Biochemist: How does a small protein grip a surface that mixes greasy side chains, charges and exposed backbone? That is the problem posed by this site on choline kinase from Agaricomycetes.

The target sequence, possibly a single domain, is: MRDSKVSSWIGARMAELHQVDIDAVMLQESPPSSSPSPIEGEAWEAGVKKNVKSWLVAAREVLALPSVPEGLRGQLDLEKFERDWDQYISWLEDKERRESSSPIVFSHNDAQYGNLLRLTTLKDGAPEHRQIIVVDFEYASPNPAAFDIANHFHEWTANYHGETPHLLDSARYPTLKQRRNFYRAYLTYSHPSTLPTRAPTGSTPTEVAESEMQTLESQVRAWSPASHAMWAIWGIVQAREALEGKDGEPEFDYVGYAKCRMEGFYREIRALCV

The starting minibinder is: MPKKKKRKISGEQQKLIDAALEALYGELPKSVKIVNFSPLETIDEAIKELKEKAGLEVEKVEN

The predicted pose of the binder on its target:
């Protein structure tokens, strides 16, 4: 996925996914009569906030197990994390009110290379980006577009087939040039006029304004720590069986993964001066 | 990263998934399981079904 063409195709497909009209889909369901009357789309809570709140309940139960070493509870201090998470979210929401909000869209939330397929043969006249097939929507939810992009960029740092599959290598994070290449494709296919009726004029993505690129980069960087936090809490929840001693030969070091992602969260909120 | 534990999917989430799969893959035969939500262990099954039911050859994206 690090090839510039493949990355552009992934960006285009993510843009198409994000164009699913979540308000129209949910309007087919009668909302509860006690539901609030806010402007359409503004009632959506970010899926990552729901996940962290919900998964923290289970993560606390896991770290409260008698078999869990006290040193591990200190390394994954969930009382401190919850305070720091709340402070980060407050900072982020204030930043978005002052600047610009990442729109709430139907996000994949798990666009890792293991969930991407490439067609080896494309039909004549089909748009090239349709070589990319995204699978495994079990984490998909209404969430900020910038979260889905930032989460995808963190997956550039993963090697699940290496010697340390639980560790992210921050040196593999996409460069500014690589991120801008992704943004250019993403923003090009975010316009309603980009419906694929033939091979697109995708050779013209240079029409994307520099201000749109800079806004998206700012939003992606602001939401980036949220991806680390969510997967850190997820890793703790997934570690239950190993920490109970019921998983004799665990296939993956979920504790080590949780530590890696938690360290990423704190590193990134420090860099943002949160 | 192994995600072998199946998540519960709410009715709202399923409707959004169905809309997304139609928007992205509405041109594929409805018998292809890739339009169905599946765990990571089914990616090889998705490759096999794309070949057998749609005549599409696919490969995994490398990092």
């Amino acid at each position: 996925m690090r090839d510039s063409k493949v990355s552009s195709w992934i960006g285009a497909r993510m843009a198409e996914l994000h164009q699913v009209d979540i308000d129209a889909v949910m309007l087919q369901e009668s909302p509860p009569s006690s539901s609030p009357s806010p402007i359409e789309g503004e009632a959506w809570e970010a899926g990552v906030k729901k996940n962290v709140k919900s998964w923290l309940v289970a993560a606390r139960e896991v770290l409260a197990l008698p078999s869990v070493p006290e040193g591990l509870r200190g390394q994954l201090d969930l009382e401190k994390f919850e305070r720091d998470w709340d402070q980060y979210i407050s900072w982020l929401e204030d930043k978005e009110r002052r600047e610009s909000s990442s729109p709430i869209v139907f996000s994949h939330n798990d666009a890792q290379y293991g969930n991407l397929l490439r067609l080896t043969t494309l039909k004549d006249g089909a748009p090239e980006h349709r070589q990319i097939i995204v699978v495994d929507f079990e984490y998909a939810s209404p969430n900020p577009a910038a979260f889905d992009i930032a989460n995808h960029f963190h997956e550039w740092t993963a090697n699940y087939h290496g010697e340390t599959p639980h560790l992210l290598d921050s040196a593999r994070y996409p460069t500014l040039k690589q991120r801008r290449n992704f943004y250019r494709a993403y923003l090009t296919y975010s316009h309603p006029s980009t419906l694929p009726t033939r091979a697109p004029t995708g050779s013209t993505p240079t029409e994307v304004a520099e201000s749109e690129m800079q806004t998206l980069e700012s939003q992606v960087r602001a939401w980036s720590p949220a991806s680390h936090a969510m997967w850190a809490i997820w890793g703790i929840v997934q570690a239950r069986e190993a920490l109970e001693g019921k998983d004799g030969e665990p296939e993956f070091d979920y504790v080590g993964y949780a530590k890696c992602r938690m360290e990423g969260f704190y590193r990134e909120i420090r860099a943002l001066c949160v | 990263m192994p995600k072998k534990k199946k998540r519960k999917i709410s009715g709202e989430q399923q409707k959004l998934i169905d809309a997304a799969l139609e928007a992205l893959y509405g041109e594929l035969p409805k018998s292809v399981k890739i339009v169905n939500f599946s765990p990571l262990e089914t990616i090889d099954e998705a490759i096999k079904e794309l070949k057998e039911k749609a005549g599409l050859e696919v490969e995994k994206v490398e990092n």

Structural biologist: Every structure and binding outcome here is a computer prediction, not a measurement. Each variant is compared with the parent sequence, the best binder design up to that point.

Biochemist: Binder L28 sits in a loop with no lasting target contact. How does binding shift, if at all, with L28N?

Structural biologist: It isn't predicted to shift, so the parent sequence stays. Asparagine also makes no lasting contact, which may explain the indifference.

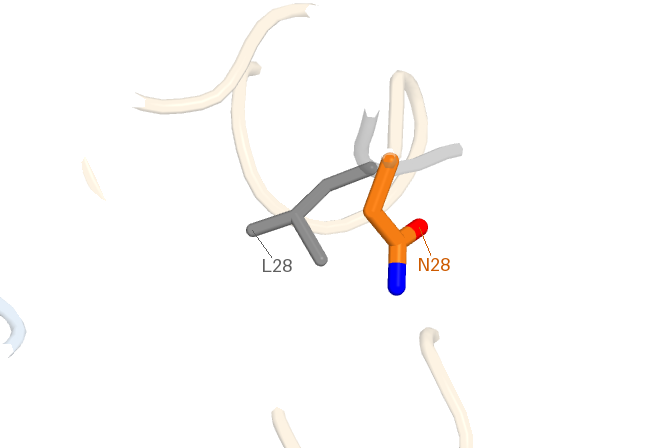
Binder edit L28N, with the old side chain gray and the new one orange; target residues, blue in close-ups, are too distant to appear. The close-ups each come from a single predicted structure, whose polar contacts are dashed; the text goes by what most predictions agree on, which may be fewer bonds.

Biochemist: Which way does affinity move with P39Y+E41L+A46T? These residues, in helix 2, a loop and helix 3 respectively, all lack steady target contacts.

Structural biologist: Upward, in the prediction, and this becomes the parent sequence. Y39 lies against target D136 and E138, T46 grazes target L117 and V135, and L41 stays clear. The tyrosine's broad ring plausibly adds contact surface, but the three edits share the credit.

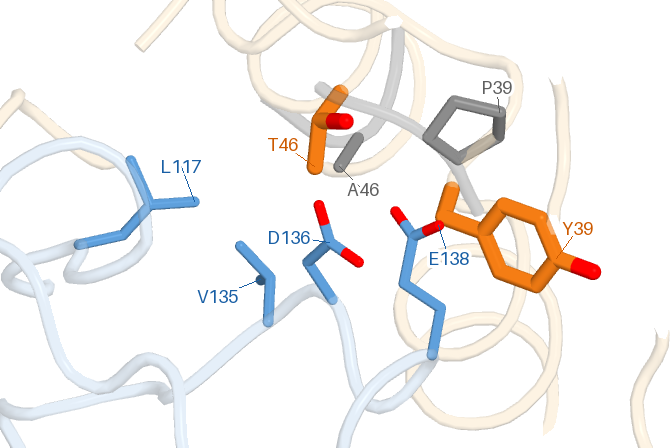
P39Y and A46T beside target L117, V135, D136 and E138.

Biochemist: Can I order K4Q+I47F+E62I without losing binding? Loop residue K4 rests on target Y254, I47 in helix 3 meets target L117, and loop residue E62 pairs backbones with target M1.

Structural biologist: No, predicted binding drops. Q4 hydrogen-bonds to target Y139 and touches W234, I62 keeps the backbone bond, and F47 only brushes L117. The ring may fit poorly there, though no edit is isolated.

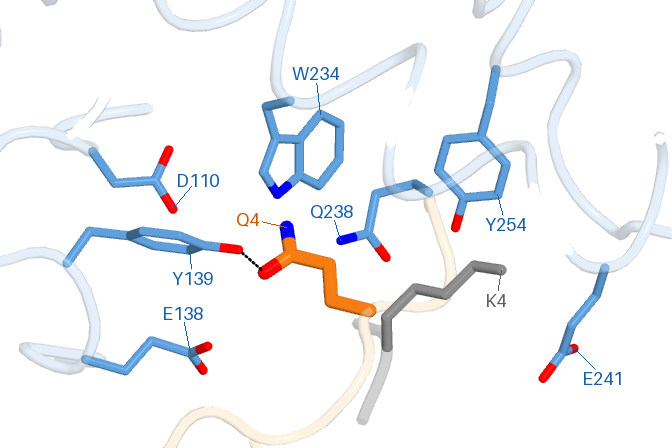
K4Q amid target residues including Y139, W234 and Y254.

Biochemist: T46 lightly touches target L117 and V135. How does T46V stack up against the parent sequence?

Structural biologist: Roughly level in predicted binding, and it isn't kept. Valine is similar in shape and grazes the same pair, so the threonine hydroxyl seems dispensable.

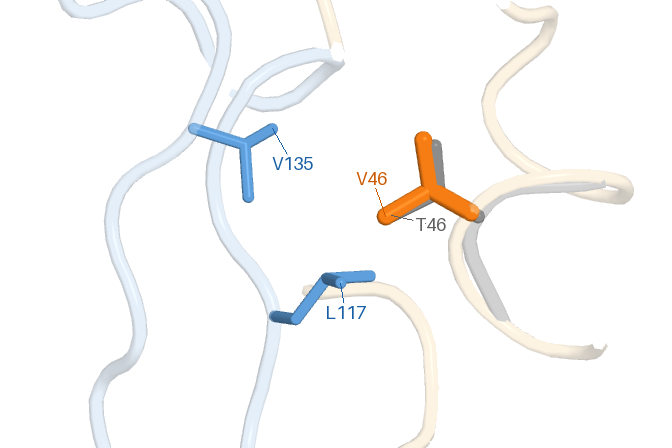
T46V beside target L117 and V135.

Biochemist: A19, in helix 1, just reaches target V20 and V25. Does A19D shift binding?

Structural biologist: It shifts downward, as modelled. Aspartate grazes only V20, while binder E12 and L16 lose target M26 and binder I17 loses target F106. A charge beside this greasy patch probably unsettles the helix's seating.

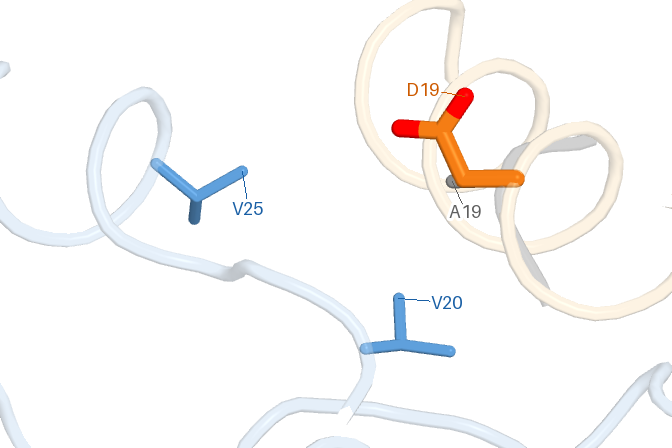
A19D beside target V20 and V25.

Biochemist: N36, in helix 2, skims target I133, V134, V135 and F137. Where does affinity go with N36A?

Structural biologist: Predicted affinity stays put, as does the parent sequence. A36 makes a backbone hydrogen bond with target D136, and the amide side chain apparently contributes little.

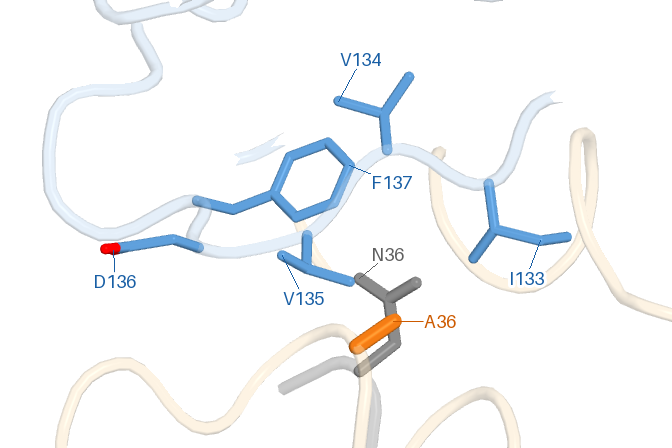
N36A alongside target I133 through F137.

Biochemist: Is I17F+A20G+I43V safe to order? In helix 1, I17 contacts target F106 and F137, and A20 contacts F106. I43, in helix 3, leans on target L117.

Structural biologist: No, expect a large loss of binding. F17 retains only F137, G20 hardly reaches F106, and V43 merely skims L117 and its neighbors. Thinner hydrophobic packing is a likely cause, and glycine can destabilize helices, but the blame can't be divided.

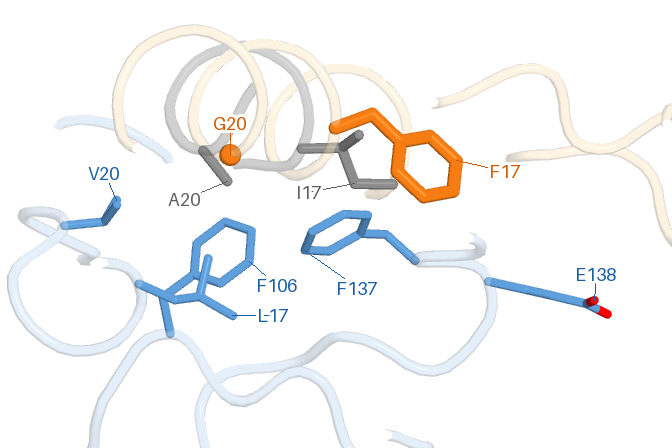
I17F and A20G near target L17, F106 and F137.

Biochemist: How does R7Y+I17F+N63F compare? Loop residue R7 hydrogen-bonds to target E138's backbone and touches Y139, and I17 meets target F106 and F137. Terminal N63 lies against target Y113 and W156, hydrogen-bonding to R172 and the backbone of E155, W156 and A158.

Structural biologist: Far behind in predicted binding. Y7 keeps only Y139, F17 touches both phenylalanines, and F63 packs broadly without those hydrogen bonds. Ring contacts may be poor substitutes for the polar ones, though I17F could also contribute.

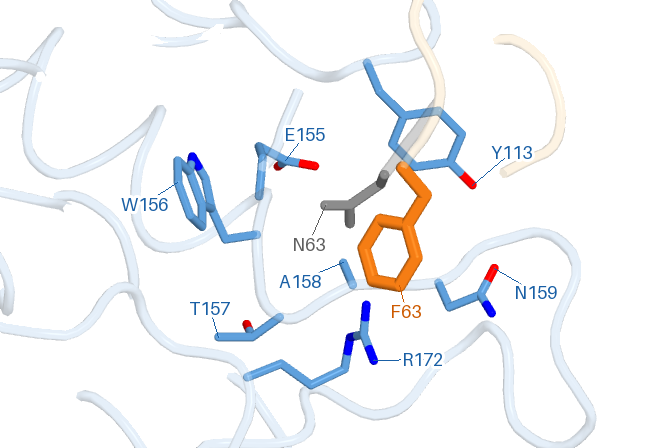
N63F among target Y113, E155 through N159, and R172.

Biochemist: L16, in helix 1, nestles among target I22, V25, M26, F106 and P142. I17 meets the two phenylalanines, and N36 skims the stretch around target I133. What shift comes with L16W+I17K+N36L?

Structural biologist: A steep downward one in computed binding. W16 loses I22 and P142, K17 gives up F106 while hydrogen-bonding to target F137's backbone, and L36 touches I133. Extra bulk and charge may both suit this hydrophobic patch badly.

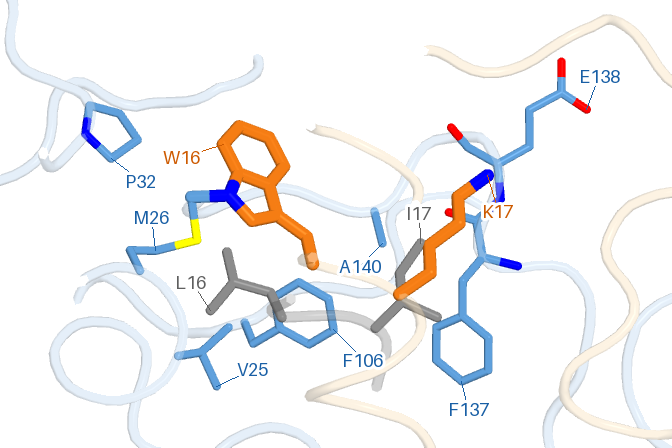
L16W and I17K near target V25, M26, F106, F137 and E138.

Biochemist: V58, in the binder's strand, lies against target L117, R118 and L119. Which direction does V58K take affinity?

Structural biologist: Sharply downward, by prediction. Lysine finds no steady contact, the binder shifts position, and its E57 and E59 lose their backbone bonds to target T120 and R118. Valine favors strands and suits those leucines, so it probably holds the pairing in place.

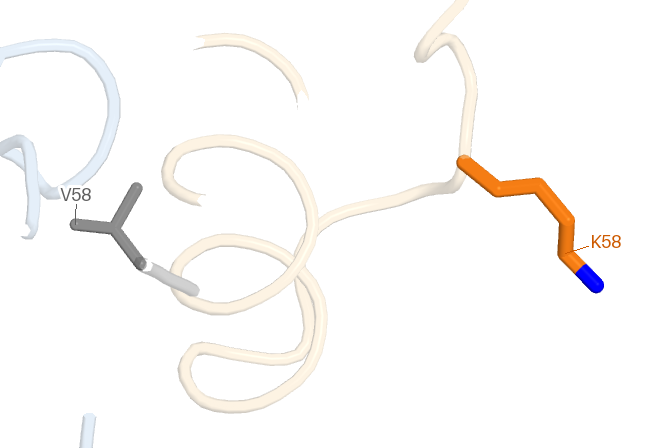
V58K, with the old binder overlaid on the new pose and no target residue near enough to draw.

Biochemist: Can I order L16I without sacrificing binding? L16 touches target I22, V25, M26, F106 and P142.

Structural biologist: No, modelled binding falls. Isoleucine keeps only M26 and F106. It is just as greasy but branches closer to the backbone, so shape seems to matter here.

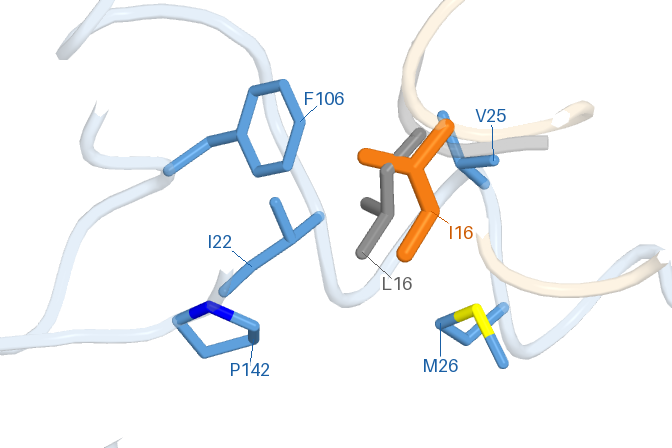
L16I among target I22, V25, M26, F106 and P142.

Biochemist: Where does Q13K+L16S+V58I stand? Q13, in helix 1, hydrogen-bonds to the backbone of target E138 and A140. L16 fills the patch around target F106, and V58 lines target L117 through L119.

Structural biologist: Far behind the parent sequence in predicted binding. K13 keeps both bonds, and I58 still meets both leucines. S16 hydrogen-bonds to target V25's backbone but abandons I22, M26, F106 and P142. That makes serine the leading suspect, consistent with L16I, though it isn't tested alone.

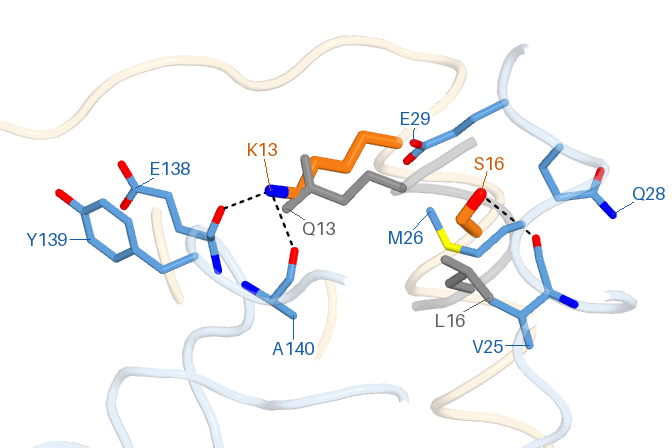
L16S and Q13K near target V25, M26, E29, E138 and A140.

Biochemist: L28 still has no steady target contact. Does L28N shift binding in the current parent sequence?

Structural biologist: It shifts upward in the prediction, and the edit is carried forward. N28 remains out of contact. Binder K3 gains a backbone bond to target Y254, but so it does with A19D, so the contacts don't explain this. Since L28N looks neutral in the starting design, the benefit may depend on context.

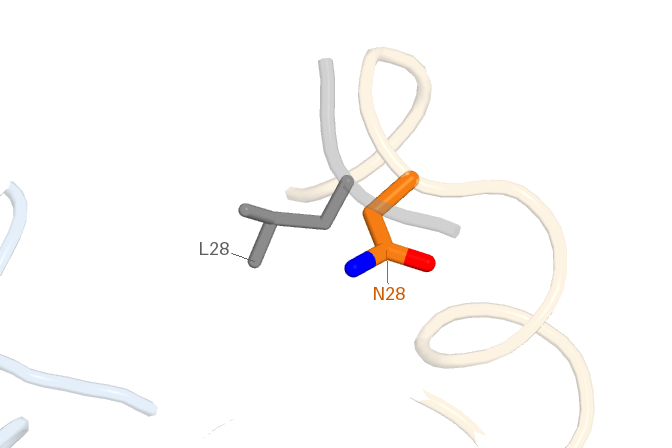
L28N, with no target residue close enough to show.

Biochemist: Which way does affinity go with I17T+E59M+E62L? I17 contacts target F106 and F137, while E59 and E62 pair backbones with target R118 and M1, respectively.

Structural biologist: Nowhere much, as computed, so these edits aren't adopted. T17 keeps only F137, M59 packs against target R118 and T120, and both backbone pairings survive, presumably because they need no particular side chain. A loss and a gain could also be cancelling.

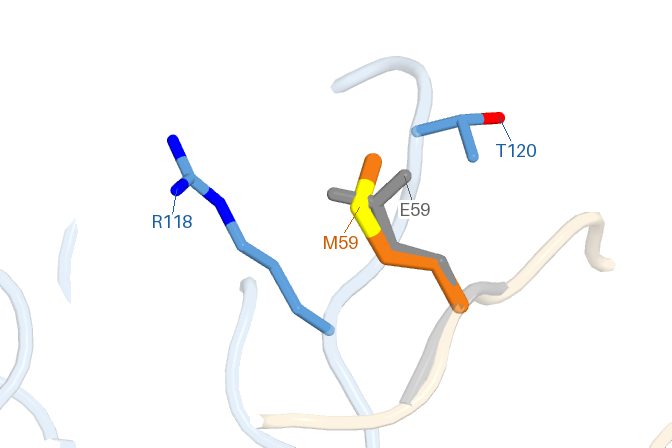
E59M beside target R118 and T120.

Biochemist: In this parent sequence, K4 forms a salt bridge with target D110 and touches Y139. Can I safely order K4R?

Structural biologist: Yes, predicted binding holds steady, though the parent sequence keeps its lysine. Arginine only brushes target E138 and Y139, so that salt bridge seems inessential.

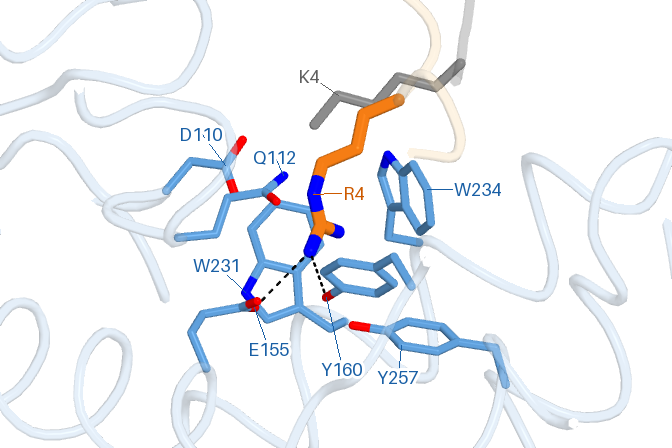
K4R with target residues including D110, Q112 and E155.

Biochemist: Which design comes out best overall?

Structural biologist: The one carrying L28N+P39Y+E41L+A46T. It is predicted to bind far better than the starting design, with a confidently modelled interface.

Its sequence is: MPKKKKRKISGEQQKLIDAALEALYGENPKSVKIVNFSYLLTIDETIKELKEKAGLEVEKVEN

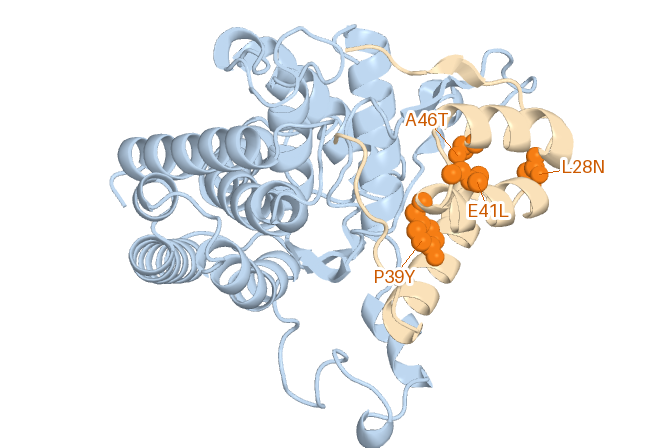
The final complex, with the target pale blue, the binder pale orange and side chains changed from the start as orange spheres.

Biochemist: So what does this target want from a binder?

Structural biologist: The predictions favor well-fitted hydrophobic side chains in two places. One is binder helix 1, with leucine at 16 and small, uncharged residues at 19 and 20, against the target patch around V25 and F106. The other is the binder's strand, with valine at 58 against target L117 and L119, flanked by backbone hydrogen bonds. Those single edits that introduce charge at 19 or 58, or reshape 16, all lower predicted binding.

Evidence from combined edits also favors isoleucine at binder 43 and 47, hydrogen-bonding side chains at 7 and 63, and tyrosine at 39 over target D136 and E138. Position 17 may accept threonine, but phenylalanine and lysine there appear only in much poorer variants. Asparagine at 28 is favored for unclear reasons, while 4, 36, 46, 59 and 62 appear to leave some room for change.